# A minibinder for RNA polymerase subunit Rpo4

A tyrosine stands on one helix of this binding site, where two of the starting binder's phenylalanines meet its ring. The target is DNA-directed RNA polymerase subunit Rpo4 from the TACK group of archaea, possibly just one domain of it, and the binder has 67 residues. All structures and binding effects described here come from computation, not experiment.

Target sequence: MMDLAERGPQNRRALTLAEVKALVFDRWSSSVESLTLDQRRLLIYLSKFTKVSDPKRAREAVEELMNRFKLKEEHAVMIVNILPEDEEELRAYLFKDYPLLSQQDYKEMLNLLKSLRE

Starting binder: GLLIITVTIYFKDGTYVELPFLKNLKDGKVDVDIIVEVIEAAFKKVPKEHGKPFEDAKAFTIEIEEQ

Structure prediction before any mutation:
């Protein structure tokens, strides 16, 4: 398991939802019967929010987005977690920080994101 | 040292909320327990303090930043 906060002297780390879900489910797996109502509610929301279930697959997509489109980690994680469904939604999240991305960039990015959808 | 753990929650209407949590960790280690605590705290805050039900959320992110 990746120690997400202690992997080294990084100023900033962003977690994919797949990674968060894996951490929380593993931490609470032995105590499912004793979880509070709020904790059970969080498990339910993590199940609903996590669109890419495999943490390795989600992280690989983040790295591809960073490498191909020069996105910072935080923005790559944001769009993998949200998994925008169309180009307009994707542009709304990225245009402010990446005004030089081309229409072709957005199309390629969206194709990558569509391949992750389960 | 000091860490800021920010949970950002994105809603179906295109809005978002950023919830920062400051943690002072004497041994410099952030573990699963701290991350789980922060996520739980963020989800408790949103309906009570920001007037948004959980059903309006569509995604969230967690960022960990060392100071």
């Amino acid at each position: 398991m990746m120690d997400l906060a202690e992997r080294g002297p990084q100023n900033r780390r962003a977690l994919t939802l797949a990674e968060v879900k894996a951490l929380v489910f593993d931490r609470w797996s032995s105590s499912v019967e004793s979880l509070t109502l709020d904790q059970r509610r969080l498990l339910i929301y993590l199940s609903k929010f996590t669109k890419v279930s495999d943490p390795k697959r989600a992280r690989e997509a983040v790295e591809e987005l960073m490498n191909r489109f020069k996105l910072k980690e935080e923005h790559a994680v944001m769009i993998v977690n949200i998994l925008p469904e169309d180009e307009e939604e994707l542009r709304a999240y990225l245009f402010k920080d990446y005004p030089l991305l081309s229409q072709q960039d957005y199309k390629e990015m969206l194709n990558l994101l569509k391949s992750l959808r389960e | 040292g000091l860490l800021i753990i920010t949970v950002t929650i994105y809603f179906k209407d295109g809005t978002y909320v950023e919830l920062p949590f400051l943690k002072n960790l004497k041994d410099g280690k952030v573990d699963v327990d701290i991350i789980v605590e922060v996520i739980e705290a963020a989800f408790k805050k949103v309906p009570k303090e920001h007037g948004k039900p959980f059903e309006d959320a569509k995604a969230f992110t967690i960022e960990i930043e060392e100071q």

Initially, the binder's first helix lies against target residues including Arg27, Trp28 and Leu42. A binder loop passes the tyrosine, target Tyr45, and the binder's third strand pairs backbone to backbone with target Asn11, Arg13 and Leu15. Each mutant is built on and compared with the baseline, the best design up to that point.

## Glu40→Ser

Binder Glu40, on the first helix, only grazes target Trp28, Thr36, Asp38, Gln39 and Leu42. Versus the baseline, the Glu40→Ser mutant is predicted to be the stronger binder, and it becomes the new baseline.

Serine just brushes target Leu42. Binder Ile35 gains target Leu4, while binder Ile39 loses target Val20. The likely benefit is the removal of a poorly engaged negative charge near target Asp38.

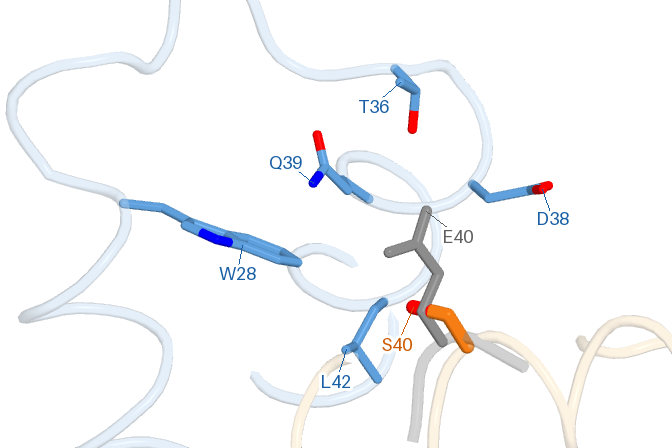
Glu40→Ser near target Trp28, Asp38, Gln39 and Leu42, with the old side chain gray, the new one orange and target residues blue. In every panel, a dashed line is a polar contact in that particular model; the description keeps to bonds found in a majority of the models.

## Ala59→Val

Binder Ala59, on the third strand, rests against target Asn81 and Ile82 and hydrogen-bonds through its backbone to target Tyr45. Relative to the baseline, Ala59→Val is predicted to bind worse and is dropped.

Valine adds contact with target Leu17, but the Tyr45 bond disappears and binder Tyr10 loses target Ile82. A branched side chain may be too bulky to let the strand sit properly.

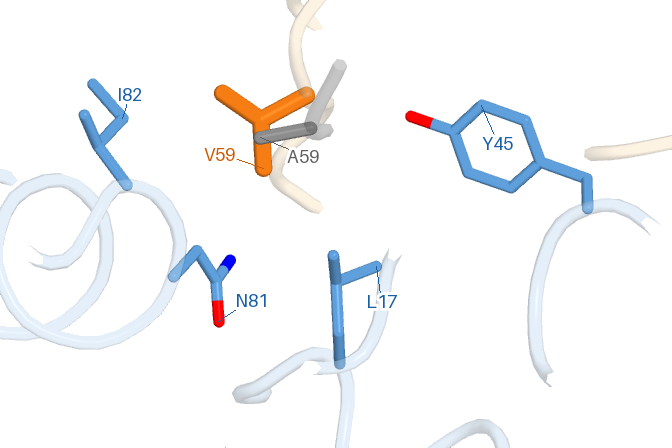
Ala59→Val with target Leu17, Tyr45, Asn81 and Ile82.

## Ile39→Val

Binder Ile39, on the first helix, leans on target Leu42. For the Ile39→Val mutant, we'd expect binding on par with the baseline's, so isoleucine stays.

Valine touches target Leu42 and Tyr45. Binder Val32 and Val36 pick up contacts, while binder Phe54 loses target Arg41. The helix seems able to accommodate a slightly smaller hydrophobic residue.

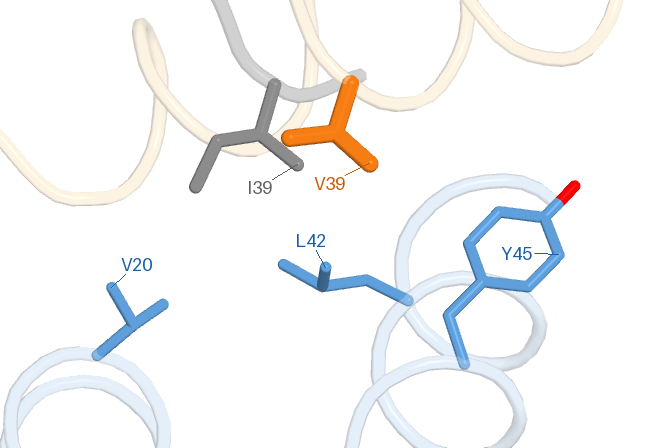
Ile39→Val with target Val20, Leu42 and Tyr45.

## Glu55→Pro/Ile64→Val

Binder Glu55, in a loop, skims target Arg41, and binder Ile64, on the third strand, pairs its backbone with target Arg13. The predicted effect of these replacements is to weaken binding, and neither is kept.

Proline has no lasting target contact, while valine keeps the pairing and touches target Leu4. Proline may constrain the loop, or the shorter valine may fit less well; this mutant cannot separate the two.

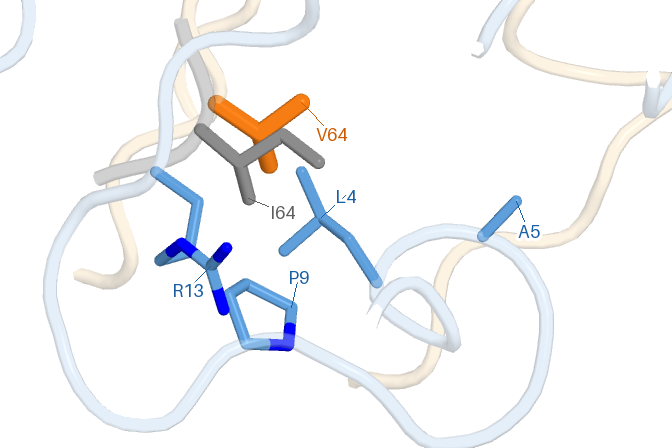
Ile64→Val with target Leu4, Ala5, Pro9 and Arg13.

## Lys58→Tyr/Glu65→Tyr

On the third strand, binder Lys58 forms a salt bridge with target Glu89 and a hydrogen bond with target Tyr93, while binder Glu65 bridges to target Arg12. Versus the baseline, this mutant is modelled as the weaker binder and is set aside.

Binder Tyr58 lies against target Ile82, and binder Tyr65 hardly reaches target Asn11 and Arg12. The salt bridges are gone, and neighboring binder residues lose packing on target Met78 and Ile82. Uncharged rings appear to be poor substitutes for the charge pairs, though either replacement could be responsible.

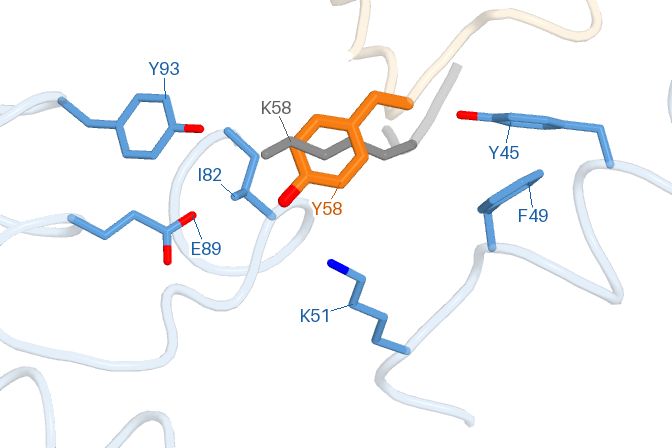
Lys58→Tyr with target Tyr45, Phe49, Lys51, Ile82, Glu89 and Tyr93.

## Asp33→Val/Phe60→Val

Binder Asp33, on the first helix, forms a salt bridge with target Arg27. Binder Phe60, on the third strand, nestles among target Leu17, Tyr45 and Leu46. Relative to the baseline, the pair is expected to bind worse and is not carried forward.

Binder Val33 scarcely touches the arginine. Binder Val60 retains Tyr45 and a backbone bond to target Asn81 but reaches neither leucine. The lost charge pair and the underfilled pocket are both plausible causes.

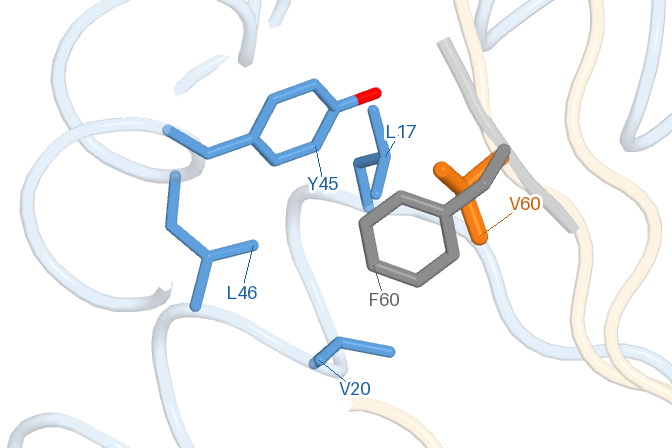
Phe60→Val with target Leu17, Val20, Tyr45 and Leu46.

## Ala59→His/Glu66→Leu

Binder Ala59 sits against target Asn81 and Ile82, its backbone bonded to target Tyr45. Binder Glu66, at the end of the third strand, touches target Asn11 and pairs with its backbone. We'd expect this mutant to bind more weakly than the baseline, which stands.

Leucine keeps only the backbone pairing. Histidine contacts target Met78 and Ile82, but the Tyr45 bond is lost and binder Tyr10 comes off both Met78 and Ile82. This resembles the crowding suspected with valine at 59, although the leucine may contribute.

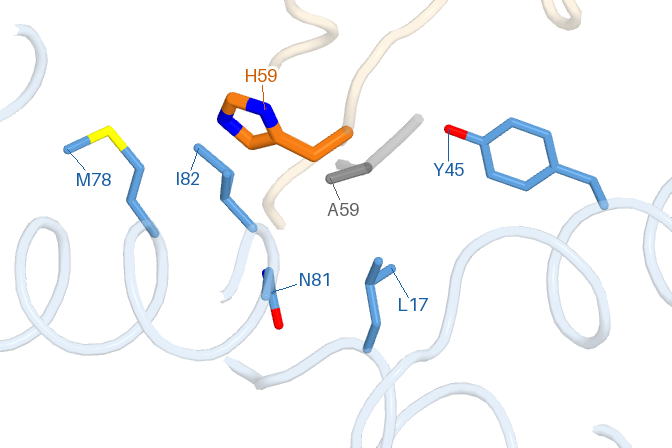
Ala59→His with target Leu17, Tyr45, Met78, Asn81 and Ile82.

## Lys29→Asn/Ile64→Asp

Binder Lys29, in the loop before the first helix, contacts target Asp3, and binder Ile64 pairs with target Arg13. Together these replacements are predicted to weaken binding, so both are discarded.

Asparagine finds no stable partner. Aspartate loses the Arg13 pairing, and the backbone bond from binder Glu66 to target Asn11 also goes. Aspartate is a poor strand former and may fray this end, but its effect is not isolated.

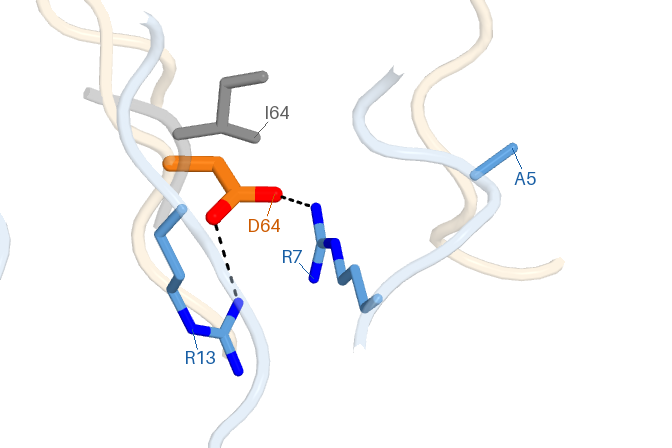
Ile64→Asp with target Ala5, Arg7 and Arg13.

## Lys58→Glu

This replacement reverses the charge of binder Lys58, the partner of target Glu89 and Tyr93. Versus the baseline, the mutant is predicted to be the weaker binder, and lysine is retained.

Glutamate still hydrogen-bonds to Tyr93 and touches target Ile82, but it puts a negative charge beside Glu89. Attraction turning into repulsion is the likely explanation.

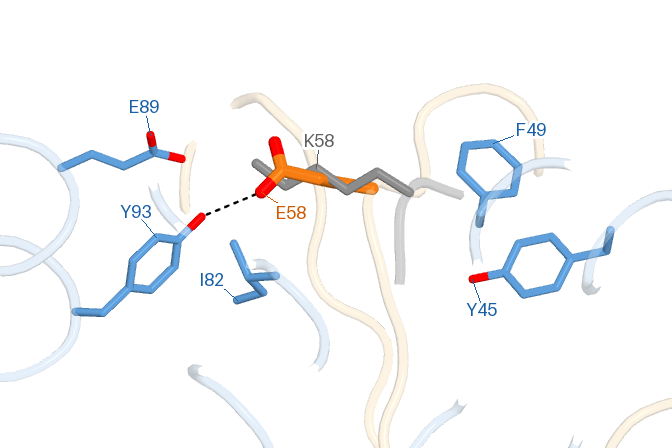
Lys58→Glu with target Tyr45, Phe49, Ile82, Glu89 and Tyr93.

## Ile64→Gln

Binder Ile64, paired with target Arg13, is now replaced alone. Relative to the baseline, Ile64→Gln is computed to bind worse and is left behind.

The Arg13 pairing survives, but binder Glu66 loses its backbone bond to target Asn11, and binder Ile35 loses target Leu4. Isoleucine's branched, hydrophobic bulk may steady this corner better than a flexible polar chain can.

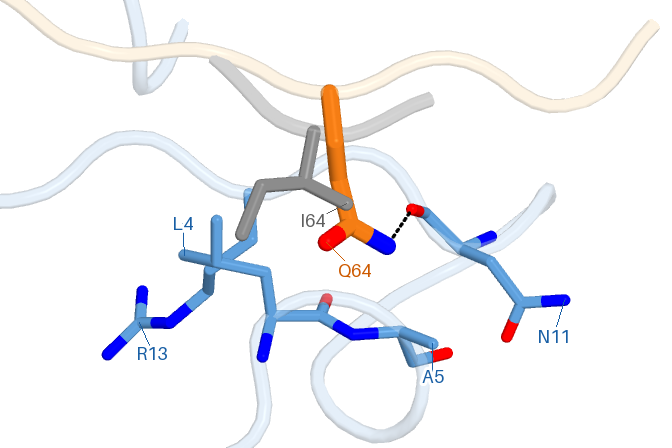
Ile64→Gln with target Leu4, Ala5, Asn11 and Arg13.

## Lys29→Tyr/Lys58→Phe

Binder Lys29 touches target Asp3, while binder Lys58 engages target Glu89 and Tyr93. For this mutant, we'd expect weaker binding than the baseline's, and both lysines remain.

The binder shifts on the target. Binder Tyr29 makes no persistent contact, and binder Phe58 settles on target Met78 and Ile82, which binder Tyr10 loses. The missing Glu89 salt bridge fits the other results at 58, though the shift and the second replacement blur the cause.

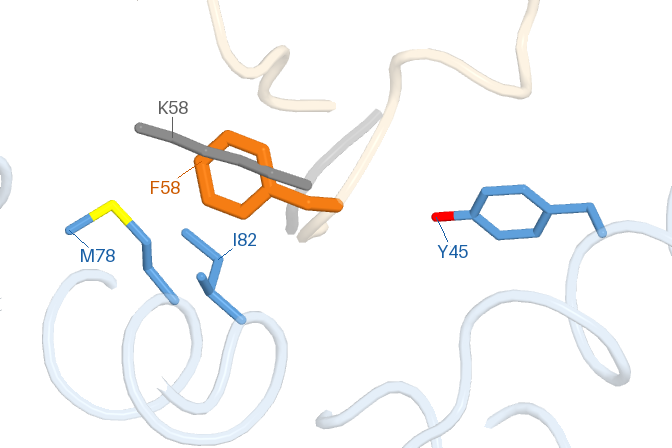
Lys58→Phe with target Tyr45, Met78 and Ile82, the old binder superposed on the new pose.

## Glu63→Leu

Binder Glu63, on the third strand, rests on target Ala14, close to the like charge of target Glu74. What Glu63→Leu does to predicted binding is strengthen it, and this mutant becomes the baseline.

Leucine lies against target Arg12 and Ala14, although binder Phe60 loses target Tyr45. The gain probably comes from relieving repulsion while offering a nonpolar surface to the target strand.

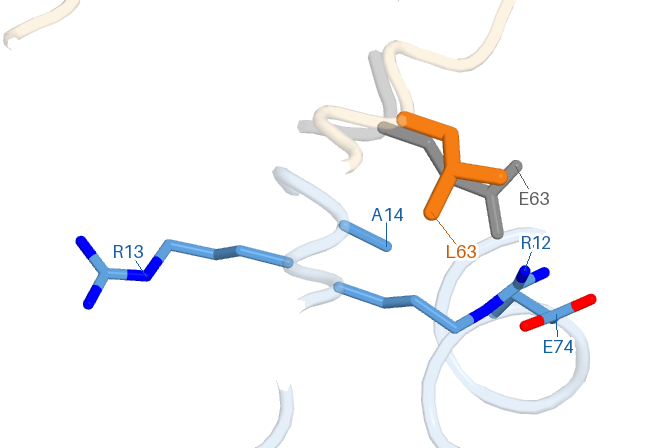
Glu63→Leu with target Arg12, Arg13, Ala14 and Glu74.

## Ile64→Val/Glu66→Leu

Binder Ile64 and Glu66 pair with the backbones of target Arg13 and Asn11, and Glu66 also packs against the latter. Versus the baseline, this mutant is predicted to be a much weaker binder and is not adopted.

The backbone pairings persist, though leucine no longer packs against Asn11 and contacts shuffle farther up the strand. These modest changes do not explain so large a drop. Each replacement appeared earlier in a pair predicted to be weaker, but neither has been tested alone.

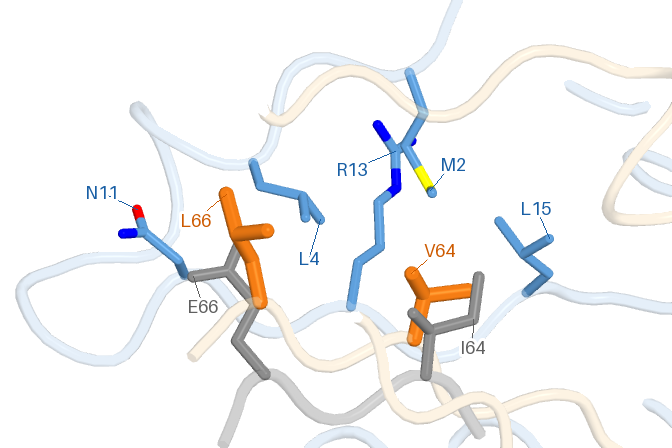
Ile64→Val/Glu66→Leu with target Met2, Leu4, Asn11, Arg13 and Leu15.

## Ser40→Leu/Glu66→Lys

In the current baseline, binder Ser40 has no consistent target contact, and binder Glu66 lies along target Asn11. Relative to the baseline, the pair is predicted to bind far better, and both replacements are carried forward.

Leucine packs against target Asp38 and Leu42. Lysine keeps the Asn11 contacts, touches target Ala5 and forms a salt bridge with target Asp3. Binder Lys29 also contacts Asp3, and the backbone of binder Val30 bonds to target Asp3 and Leu4. Better helix packing and a secured target N-terminus may both help, but the credit cannot be divided.

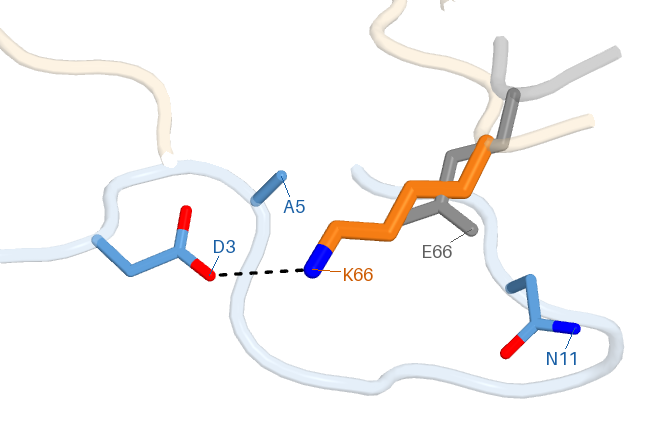
Glu66→Lys with target Asp3, Ala5 and Asn11.

## Phe54→Tyr/Glu55→Phe

Binder loop residue Phe54 rests on target Arg41 and Tyr45, and its neighbor Glu55 now forms a salt bridge with Arg41. We'd expect this mutant's binding to match the baseline's, so neither replacement is carried forward.

Tyrosine preserves the ring's contacts, while the new phenylalanine gives up the salt bridge and only grazes target Phe49. That bridge may contribute little, unless the two replacements offset each other.

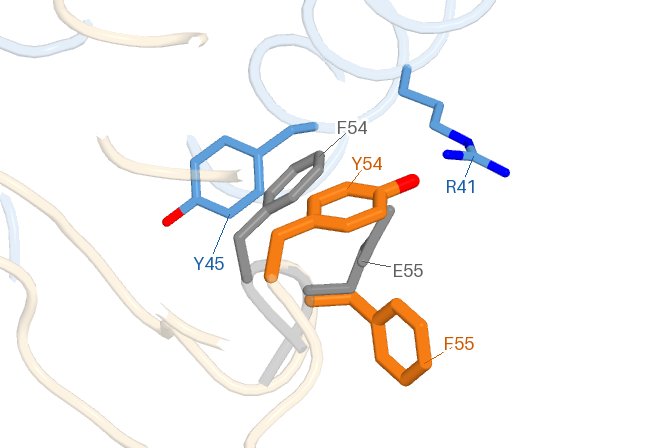
Phe54→Tyr/Glu55→Phe with target Arg41 and Tyr45.

## Leu40→Arg

Binder Leu40 sits against target Asp38 and Leu42. The predicted effect of Leu40→Arg is to weaken binding, so leucine stays.

Arginine forms a salt bridge with Asp38, but binder Lys44 loses its own bridge to that residue. Binder positions 39 and 40 both lose target Leu42, and binder Glu55 loses its Arg41 bridge. The new charge seems merely to displace an existing partner, at the cost of hydrophobic packing.

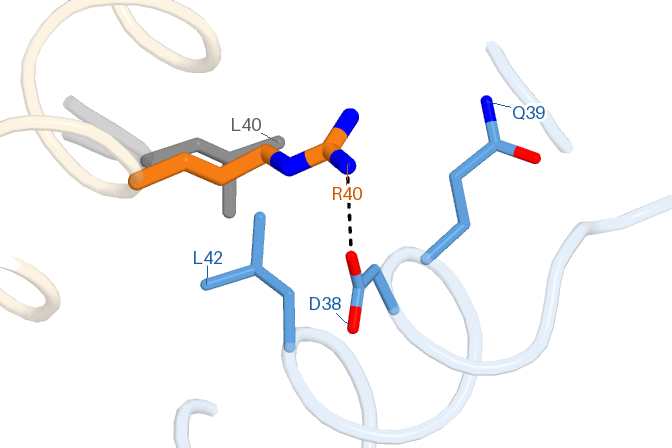
Leu40→Arg with target Asp38, Gln39 and Leu42.

## The final design

The best design carries Glu40→Leu/Glu63→Leu/Glu66→Lys relative to the start. It is predicted to bind far better than the starting binder, and its interface is modelled with confidence.

Final binder: GLLIITVTIYFKDGTYVELPFLKNLKDGKVDVDIIVEVILAAFKKVPKEHGKPFEDAKAFTILIEKQ

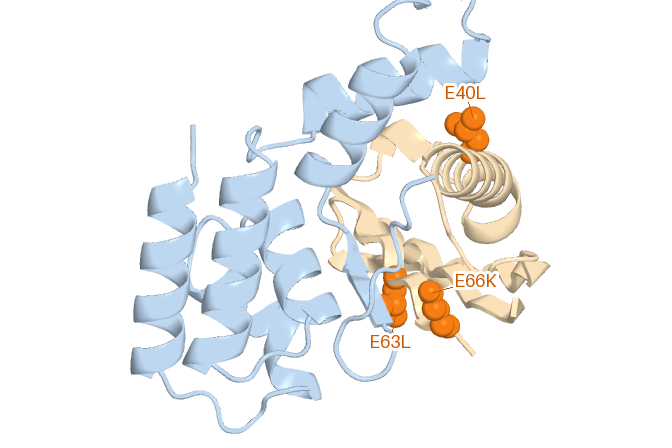
The whole final complex, with the target pale blue, the binder pale orange and side chains that differ from the start as orange spheres.

## What this target wants

The predictions favor a binder whose third strand stays paired with target Asn11, Arg13 and Leu15. Along that strand, they favor a small alanine at 59, leucine at 63 and isoleucine at 64. Paired replacements also support, less directly, the large Phe60 against target Leu17, Tyr45 and Leu46.

On the binder's helix, hydrophobic side chains suit target Leu42: isoleucine or valine at 39, and leucine at 40, whose gain is shared with Lys66. An aromatic ring at binder position 54 covers target Tyr45.

The clearest charge preference is binder Lys58 facing target Glu89. The final model also pairs binder Lys66 with target Asp3, binder Lys44 with target Asp38, binder Asp33 with target Arg27, and binder Glu65 with target Arg12.

The predictions disfavor glutamate at binder positions 40, 58 and 63, all near target acids, as well as arginine in place of Leu40, extra bulk at 59, and shorter or polar side chains at 64.